Researcher: A glutamate sits among hydrophobic side chains on one helical face of our target, the antitoxin VbhA domain-containing protein from Planctomycetia.

The target sequence is: MATATTASALNRMLDPPSRSLSVEAARVIVALEIDAALQDRIEELADRCNEGMLTPEERAEYDGYVEGAEILSLLKLKARRLLGGRDVA

The starting nanobody, numbered sequentially along its chain, is: QVQLQESGGGLVQAGGSLRLSCKASGIAVRNYIMTWYRQAPGKERELVALIRLLGGTNTVDSVKGRFTISRDNVQNTVYLEMNNLKPEDTAVYYCNALDVKTVYEYWGQGTQVTVSS

Here is the predicted structure of the unmutated complex.
Amino acid sequence: MATATTASALNRMLDPPSRSLSVEAARVIVALEIDAALQDRIEELADRCNEGMLTPEERAEYDGYVEGAEILSLLKLKARRLLGGRDVA
Amino acid sequence: QVQLQESGGGLVQAGGSLRLSCKASGIAVRNYIMTWYRQAPGKERELVALIRLLGGTNTVDSVKGRFTISRDNVQNTVYLEMNNLKPEDTAVYYCNALDVKTVYEYWGQGTQVTVSS
């Protein structure tokens, strides 16, 4: 799913909208957290992965969360840049 | 406590090679998305390459074919092999560990790479 071209494309797609974020929106993005139920599910899939027990369907689900985490990380990085060292609490 | 310590940077002539290392403690690198970023003076920090929990890798087009990310789970270390270096590769290189479930990130302090023409 994700490739070298995909990572570069995501950065290019996210950069223009990130420059239009309000300070309020940027602070929300920097503070985003995954809800507890989803964290529990991701942890369950990671445990099953370590035990070699992922089904093909579970593998596809887990890969989706991995890609989602990558997208959120990039978005947070760009939001922090917009805040430019302002308080990010 | 989690620590990521980069090493292997330095001054090198254009066309040369370096291997960066990121030694982790407090986490097992196999359980994280491990990423190299770089930041040149006056520029924003940019993703260079990553390696995922299951071993899949991704590198940006500007360094594709020249840089290779790899991981040694026994030594708990991530590498960036940089070949055919160019002056535009000059930057501080940072190691990053991303926890998929929390989206929490750990950062190293960075290692300077300077490529002279």
């Amino acid at each position: 799913m994700a490739t070298a071209t995909t990572a570069s494309a995501l950065n290019r797609m996210l950069d223009p909208p990130s420059r239009s974020l309000s300070v309020e929106a940027a602070r929300v993005i920097v503070a985003l957290e995954i809800d507890a139920a989803l964290q529990d599910r991701i942890e369950e899939l990671a445990d099953r992965c370590n035990e070699g027990m992922l089904t093909p369907e579970e593998r596809a689900e887990y890969d989706g969360y991995v890609e989602g985490a990558e997208i959120l990380s990039l978005l947070k990085l760009k939001a922090r840049r917009l805040l430019g060292g302002r308080d990010v609490a | 406590q989690v620590q990521l310590q980069e090493s292997g940077g330095g001054l090198v002539q254009a066309g040369g090679s370096l291997r960066l290392s990121c030694k982790a403690s407090g986490i097992a690198v196999r359980n994280y998305i491990m990423t190299w970023y770089r930041q040149a003076p006056g520029k924003e920090r940019e993703l260079v390459a990553l390696i995922r929990l299951l071993g899949g890798t991704n590198t940006v087009d500007s360094v594709k074919g020249r840089f290779t990310i790899s991981r040694d789970n026994v030594q708990n270390t991530v590498y960036l092999e940089m070949n055919n270096l160019k002056p535009e590769d000059t930057a501080v290189y940072y190691c990053n560990a991303l926890d998929v479930k929390t989206v929490y990130e750990y950062w190293g302090q960075g290692t300077q790479v300077t490529v002279s023409s």

How do they meet?

Modeller: That glutamate is the target's E70, which forms a salt bridge with binder R52 in CDR2. CDR3 covers a hydrophobic stretch including target I42, V66, A69 and L72. All structures and outcomes here are computed predictions, untested by experiment.

Researcher: What does V103L, in CDR3, do?

Modeller: It is predicted to improve binding, so this candidate becomes the parent sequence. Leucine keeps valine's contacts with target I34, L72 and K76 and also reaches A69, probably filling this hydrophobic patch more fully. Elsewhere, the backbone of binder D61 gains a hydrogen bond to target S8.

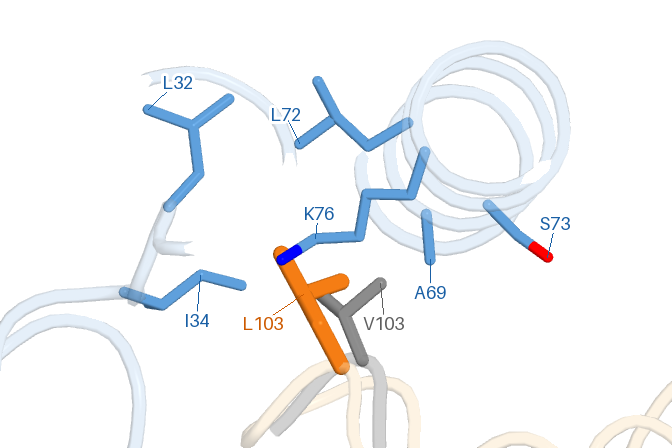
V103L beside target I34, A69, L72 and K76, with the old side chain gray, the new one orange and target residues blue. Here and below, any dashes link polar atoms that lie close in one sampled model; the text goes by what most predictions agree on, which may be fewer bonds.

Researcher: With L103 in place, what about L50R and R52M in CDR2, plus V100I in CDR3?

Modeller: Predicted binding is sharply reduced. Binder R50 takes over the salt bridge to target E70, while M52 only grazes V66 and E70. Binder I100 trades target Y65 and V66 for Y62. Supplying the charge from another position does not rescue this combination, though no single mutation can be blamed.

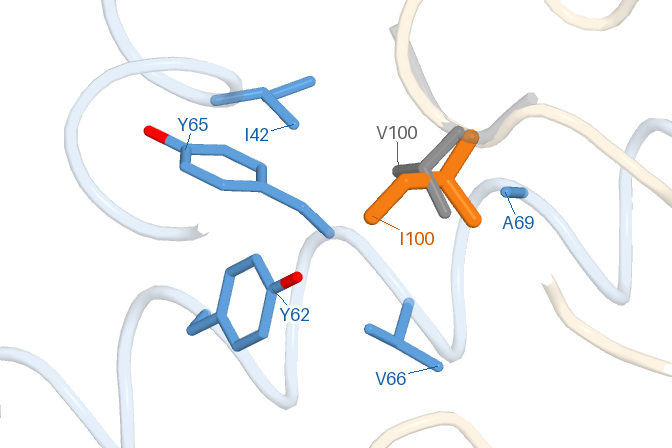
V100I with target I42, Y62, Y65, V66 and A69.

Researcher: And R30W in CDR1, with R52F and L53F in CDR2?

Modeller: That is a far poorer predicted binder, with no reliable placement on the target. In the parent sequence, R30 only brushes target N50, L53 rests against Y62, and R52 pairs with E70. Phenylalanine cannot replace that charge pairing, which may contribute.

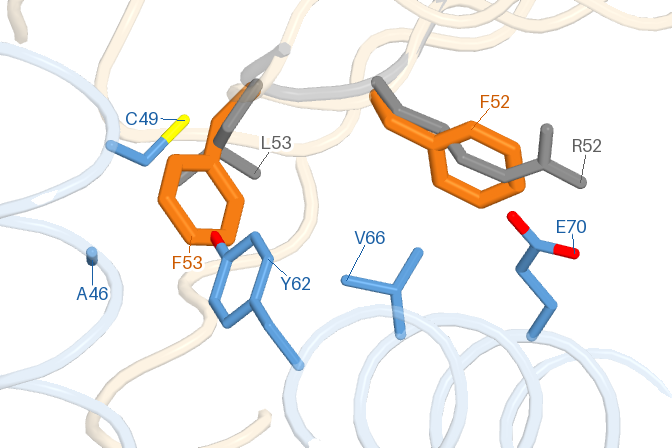
R52F and L53F laid onto the earlier pose, near target Y62, V66 and E70.

Researcher: What happens with L53R alone?

Modeller: It is predicted to destabilize the complex severely. A long, charged side chain replaces the leucine lying against target Y62, but the candidate's position is too uncertain for contacts to explain the loss.

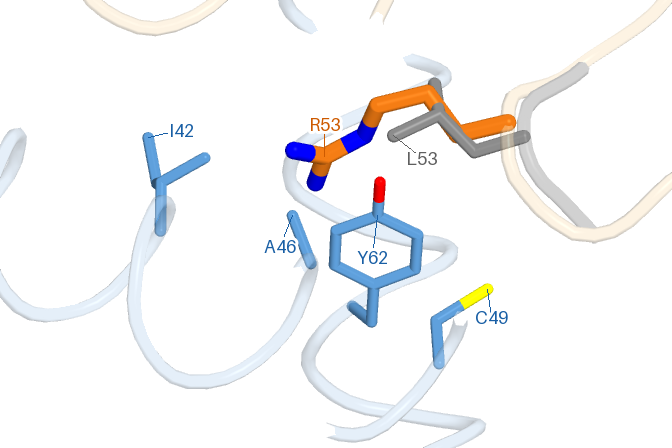
L53R laid onto the earlier pose, near target A46, C49 and Y62.

Researcher: How about N31Q in CDR1, R52L in CDR2 and K101N in CDR3?

Modeller: Together they are predicted to impair binding greatly, and no dependable arrangement emerges. In the parent sequence, N31 hydrogen-bonds to target N50, R52 pairs with E70, and K101 lies along Q39, I42 and E43. Disturbing any of these could matter.

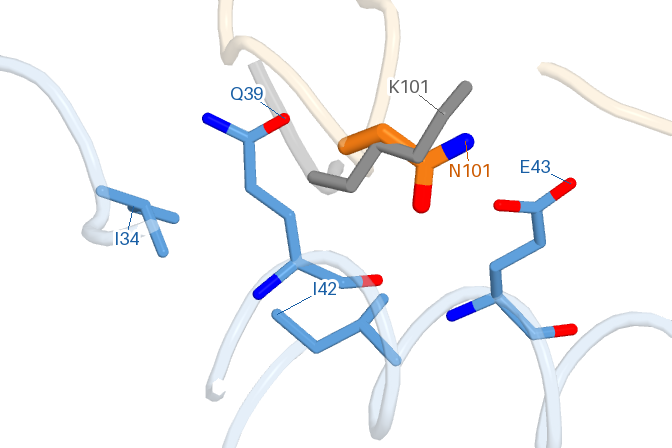
K101N laid onto the earlier pose, near target Q39, I42 and E43.

Researcher: What does R52T do by itself?

Modeller: Predicted binding is greatly reduced. Threonine still touches target V66 but loses E70, being short and uncharged. Binder L54 also exchanges target C49 for D63, and V100 loses I42. I infer that arginine's salt bridge helps seat both loops.

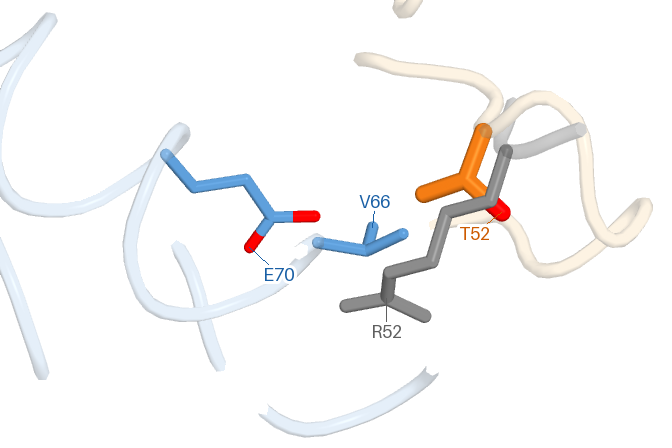
R52T with target V66 and E70.

Researcher: And R52L alone?

Modeller: This too is a much poorer predicted binder, and its docking is unresolved. Leucine could suit target V66 but offers E70 no charge partner. Since both polar and hydrophobic replacements fare badly, arginine's reach and charge seem important.

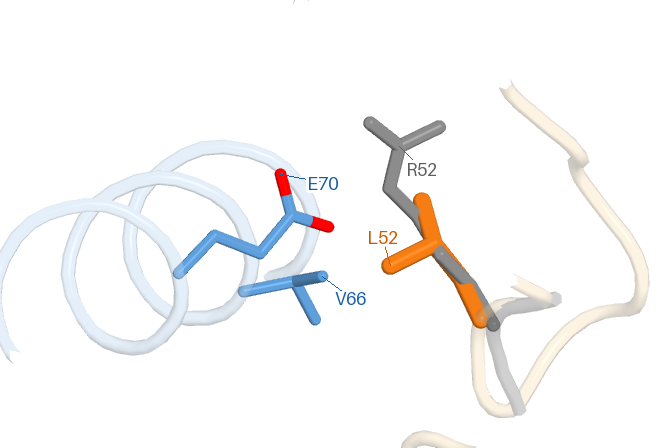
R52L laid onto the earlier pose, near target V66 and E70.

Researcher: What about just L53F?

Modeller: It is predicted to impair binding, though less drastically. Phenylalanine meets target Y62 just as leucine does, and binder N58 gains contact with target A4. The ring finds no additional partner, but the contacts do not explain the decline.

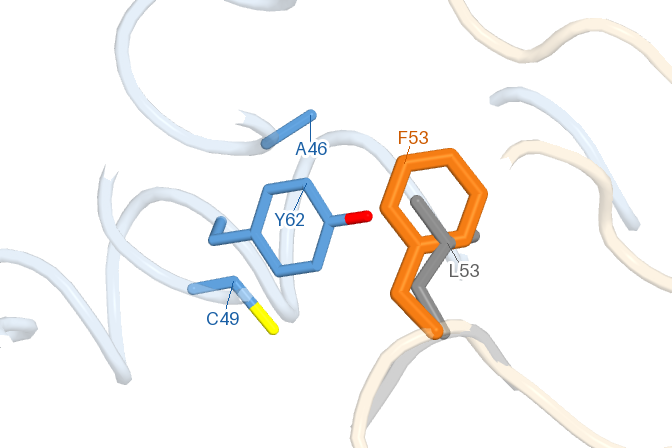
L53F with target A46, C49 and Y62.

Researcher: Suppose we combine I33V in CDR1, N58Q in CDR2 and E105Y in CDR3?

Modeller: The combination is predicted to destabilize the complex heavily, leaving its geometry in doubt. In the parent sequence, I33 touches target V66, N58 meets T6 and A7, and E105 hydrogen-bonds to S73. The mutations shorten the first, lengthen the second and remove the third's carboxylate, so the cause stays open.

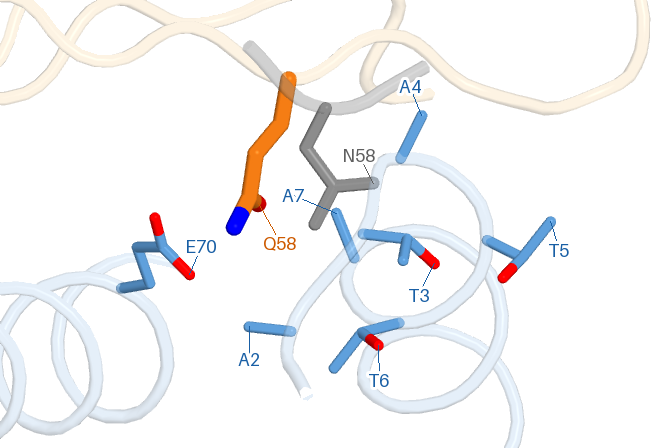
N58Q near target T3, A4, T5, T6 and A7.

Researcher: What does N58I do?

Modeller: Predicted binding is essentially unchanged, and the parent sequence stays. Contact moves from target T6 and A7 to A2 and T3. The target's N-terminal segment apparently accepts either asparagine or a hydrophobic residue here.

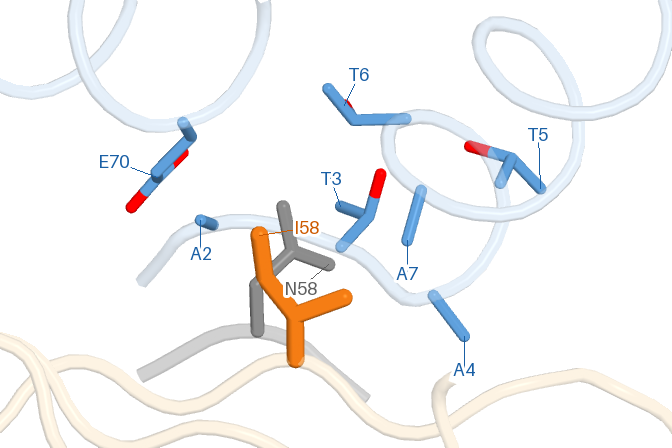
N58I near target A2, T3, T6 and A7.

Researcher: And N31F in CDR1, with V100K and L103F in CDR3?

Modeller: Predicted binding is reduced by a wide margin, with no trustworthy fit. Phenylalanine cannot make binder N31's hydrogen bond to target N50. Lysine brings charge where V100 nestles among target I42, Y65, V66 and A69, and a ring may crowd L103's patch. Each is plausible, but none is isolated.

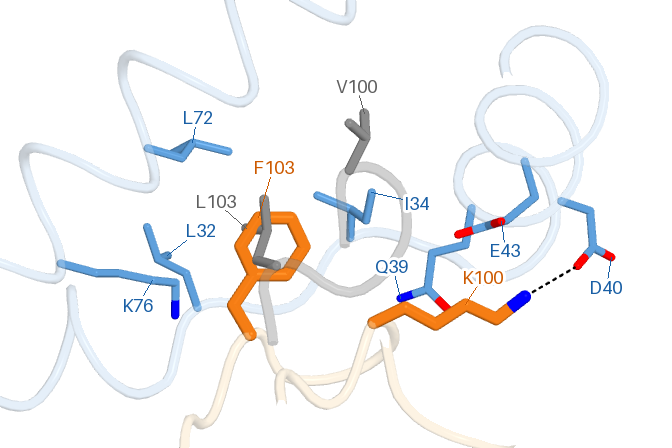
L103F and V100K near target I34, Q39, E43, L72 and K76.

Researcher: How do L53Y and T59N in CDR2 fare with L98V in CDR3?

Modeller: They give a far poorer predicted binder. Tyrosine keeps target Y62 and adds C49. However, binder position 59 loses its backbone hydrogen bond to target T5, and D61 loses its bond to S8. The shorter V98 keeps target S73 but loses A69, which binder I33 now touches. The losses may outweigh the gains.

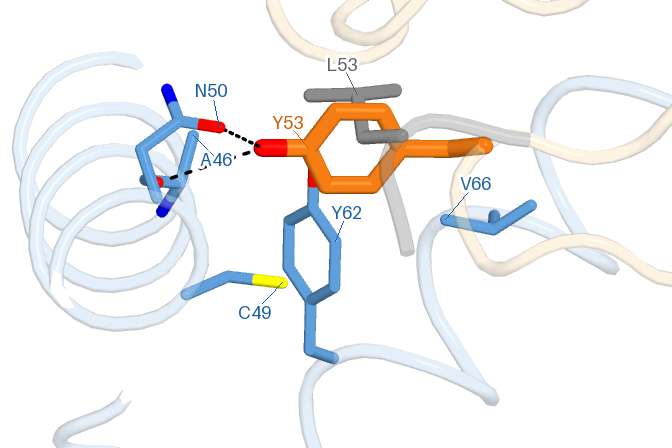
L53Y with target A46, C49, N50 and Y62.

Researcher: What about L54V in CDR2, with L98Y and E105G in CDR3?

Modeller: These are predicted to impair binding severely. Binder L54 touches target C49, R59, Y62 and the target's own L54, whereas the shorter valine retains only C49. Tyrosine at 98 preserves contact with target A69 and S73, but glycine at 105 loses the hydrogen bond to S73. Binder L50 also leaves target E70. Thinner packing and the missing bond could both contribute.

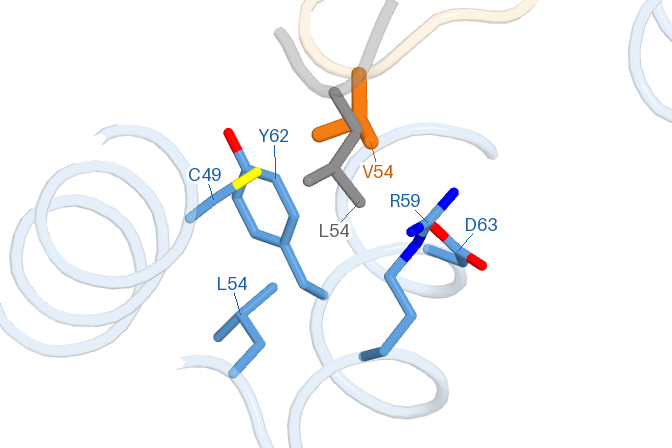
L54V with target C49, L54, R59 and Y62.

Researcher: And N58I together with K101N and L103N in CDR3?

Modeller: That candidate is predicted to destabilize the complex greatly. The nanobody sits differently, with I58 against target L10 and N11. Its new asparagines hydrogen-bond to target Q39 and S73, but the earlier packing against I42, I34, A69 and L72 disappears from those positions. Because N58I alone is neutral, suspicion falls on the CDR3 mutations.

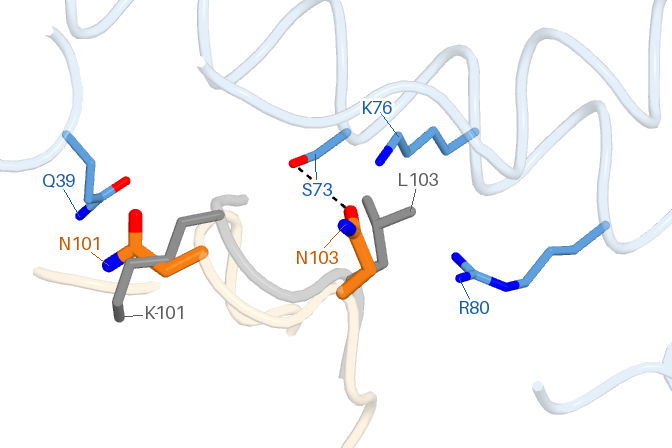
L103N and K101N near target Q39, S73, K76 and R80, with the old binder laid onto the new pose.

Researcher: What happens when L53R in CDR2 joins K101S and Y104E in CDR3?

Modeller: Predicted binding is improved, and this becomes the parent sequence. Binder R53 retains target Y62, extends along A46 and C49, and hydrogen-bonds to N50 and Y62. Binder S101 gives up target Q39, keeps I42 and E43, and gains a hydrogen bond to E43. Position 104 has no persistent target contact before or after. L53R alone fares badly, so any benefit from it seems to depend on one or both CDR3 mutations.

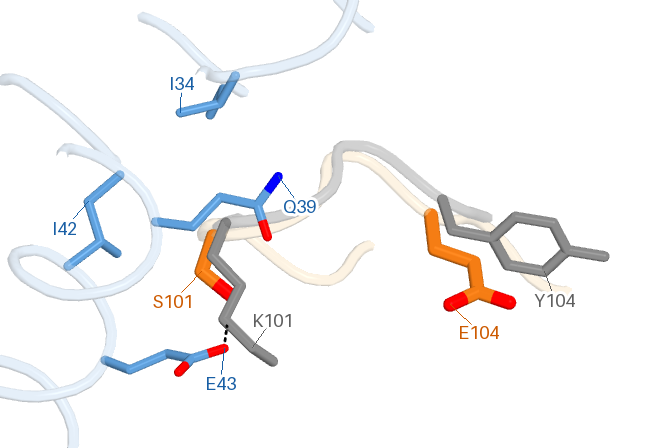
K101S and Y104E near target I34, Q39, I42 and E43.

Researcher: From there, what about I33R in CDR1, R53T in CDR2 and S101E in CDR3?

Modeller: Predicted binding is sharply reduced, and the candidate cannot be placed with confidence. Binder I33 borders target E70, so arginine might pair with it or crowd R52. Threonine probably cannot reach R53's hydrogen-bond partners, and glutamate at 101 could repel target E43. These remain inferences.

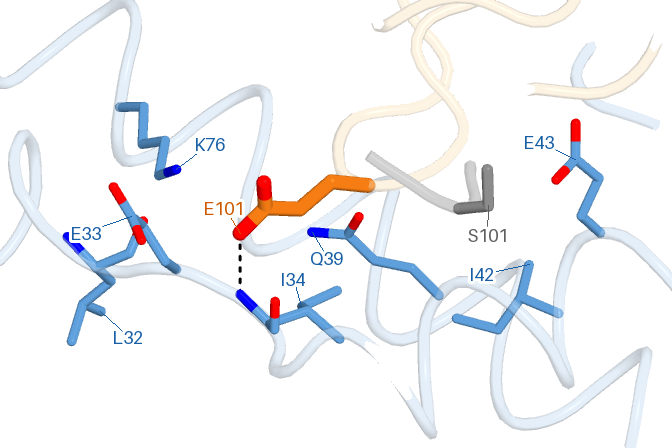
S101E near target Q39, I42 and E43.

Researcher: Which design comes out best overall?

Modeller: The one carrying L53R, K101S, V103L and Y104E. It is a far better predicted binder than the start, with a moderately confident interface.

Its sequence is: QVQLQESGGGLVQAGGSLRLSCKASGIAVRNYIMTWYRQAPGKERELVALIRRLGGTNTVDSVKGRFTISRDNVQNTVYLEMNNLKPEDTAVYYCNALDVSTLEEYWGQGTQVTVSS

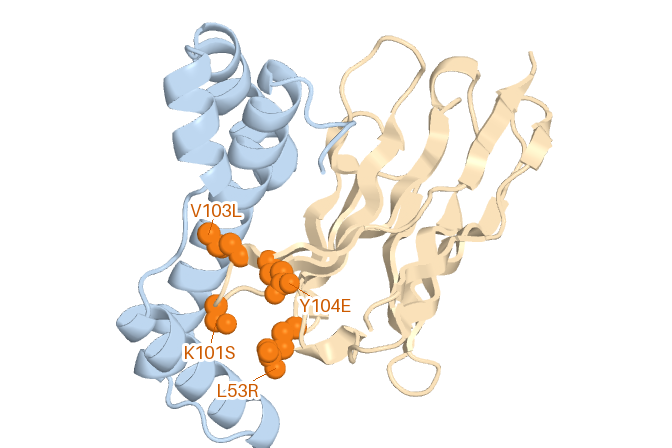
The whole final complex, with the target pale blue, the binder pale orange and side chains that differ from the start as orange spheres.

Researcher: So what does this target want from a binder?

Modeller: The predictions most clearly favor arginine at binder position 52, paired with target E70, and leucine at 103, against target I34, A69, L72 and K76. The best design also keeps aliphatic L98 and V100 on the neighboring helical surface and L54 against target C49 and R59, although mutations there come only in combinations.

Around that core, the predictions favor hydrogen-bonding partners: binder N31 and R53 for target N50, S101 for E43, and E105 for S73. Arginine at 53 is favored only alongside S101 and E104. Binder T59 and D61 hold the target's N-terminal segment, while position 58 tolerates isoleucine.

The predictions argue against removing R52 or placing phenylalanine at 53. More tentatively, they disfavor charge at 100, an acid at 101, and trading CDR3's hydrophobic packing for polar contacts.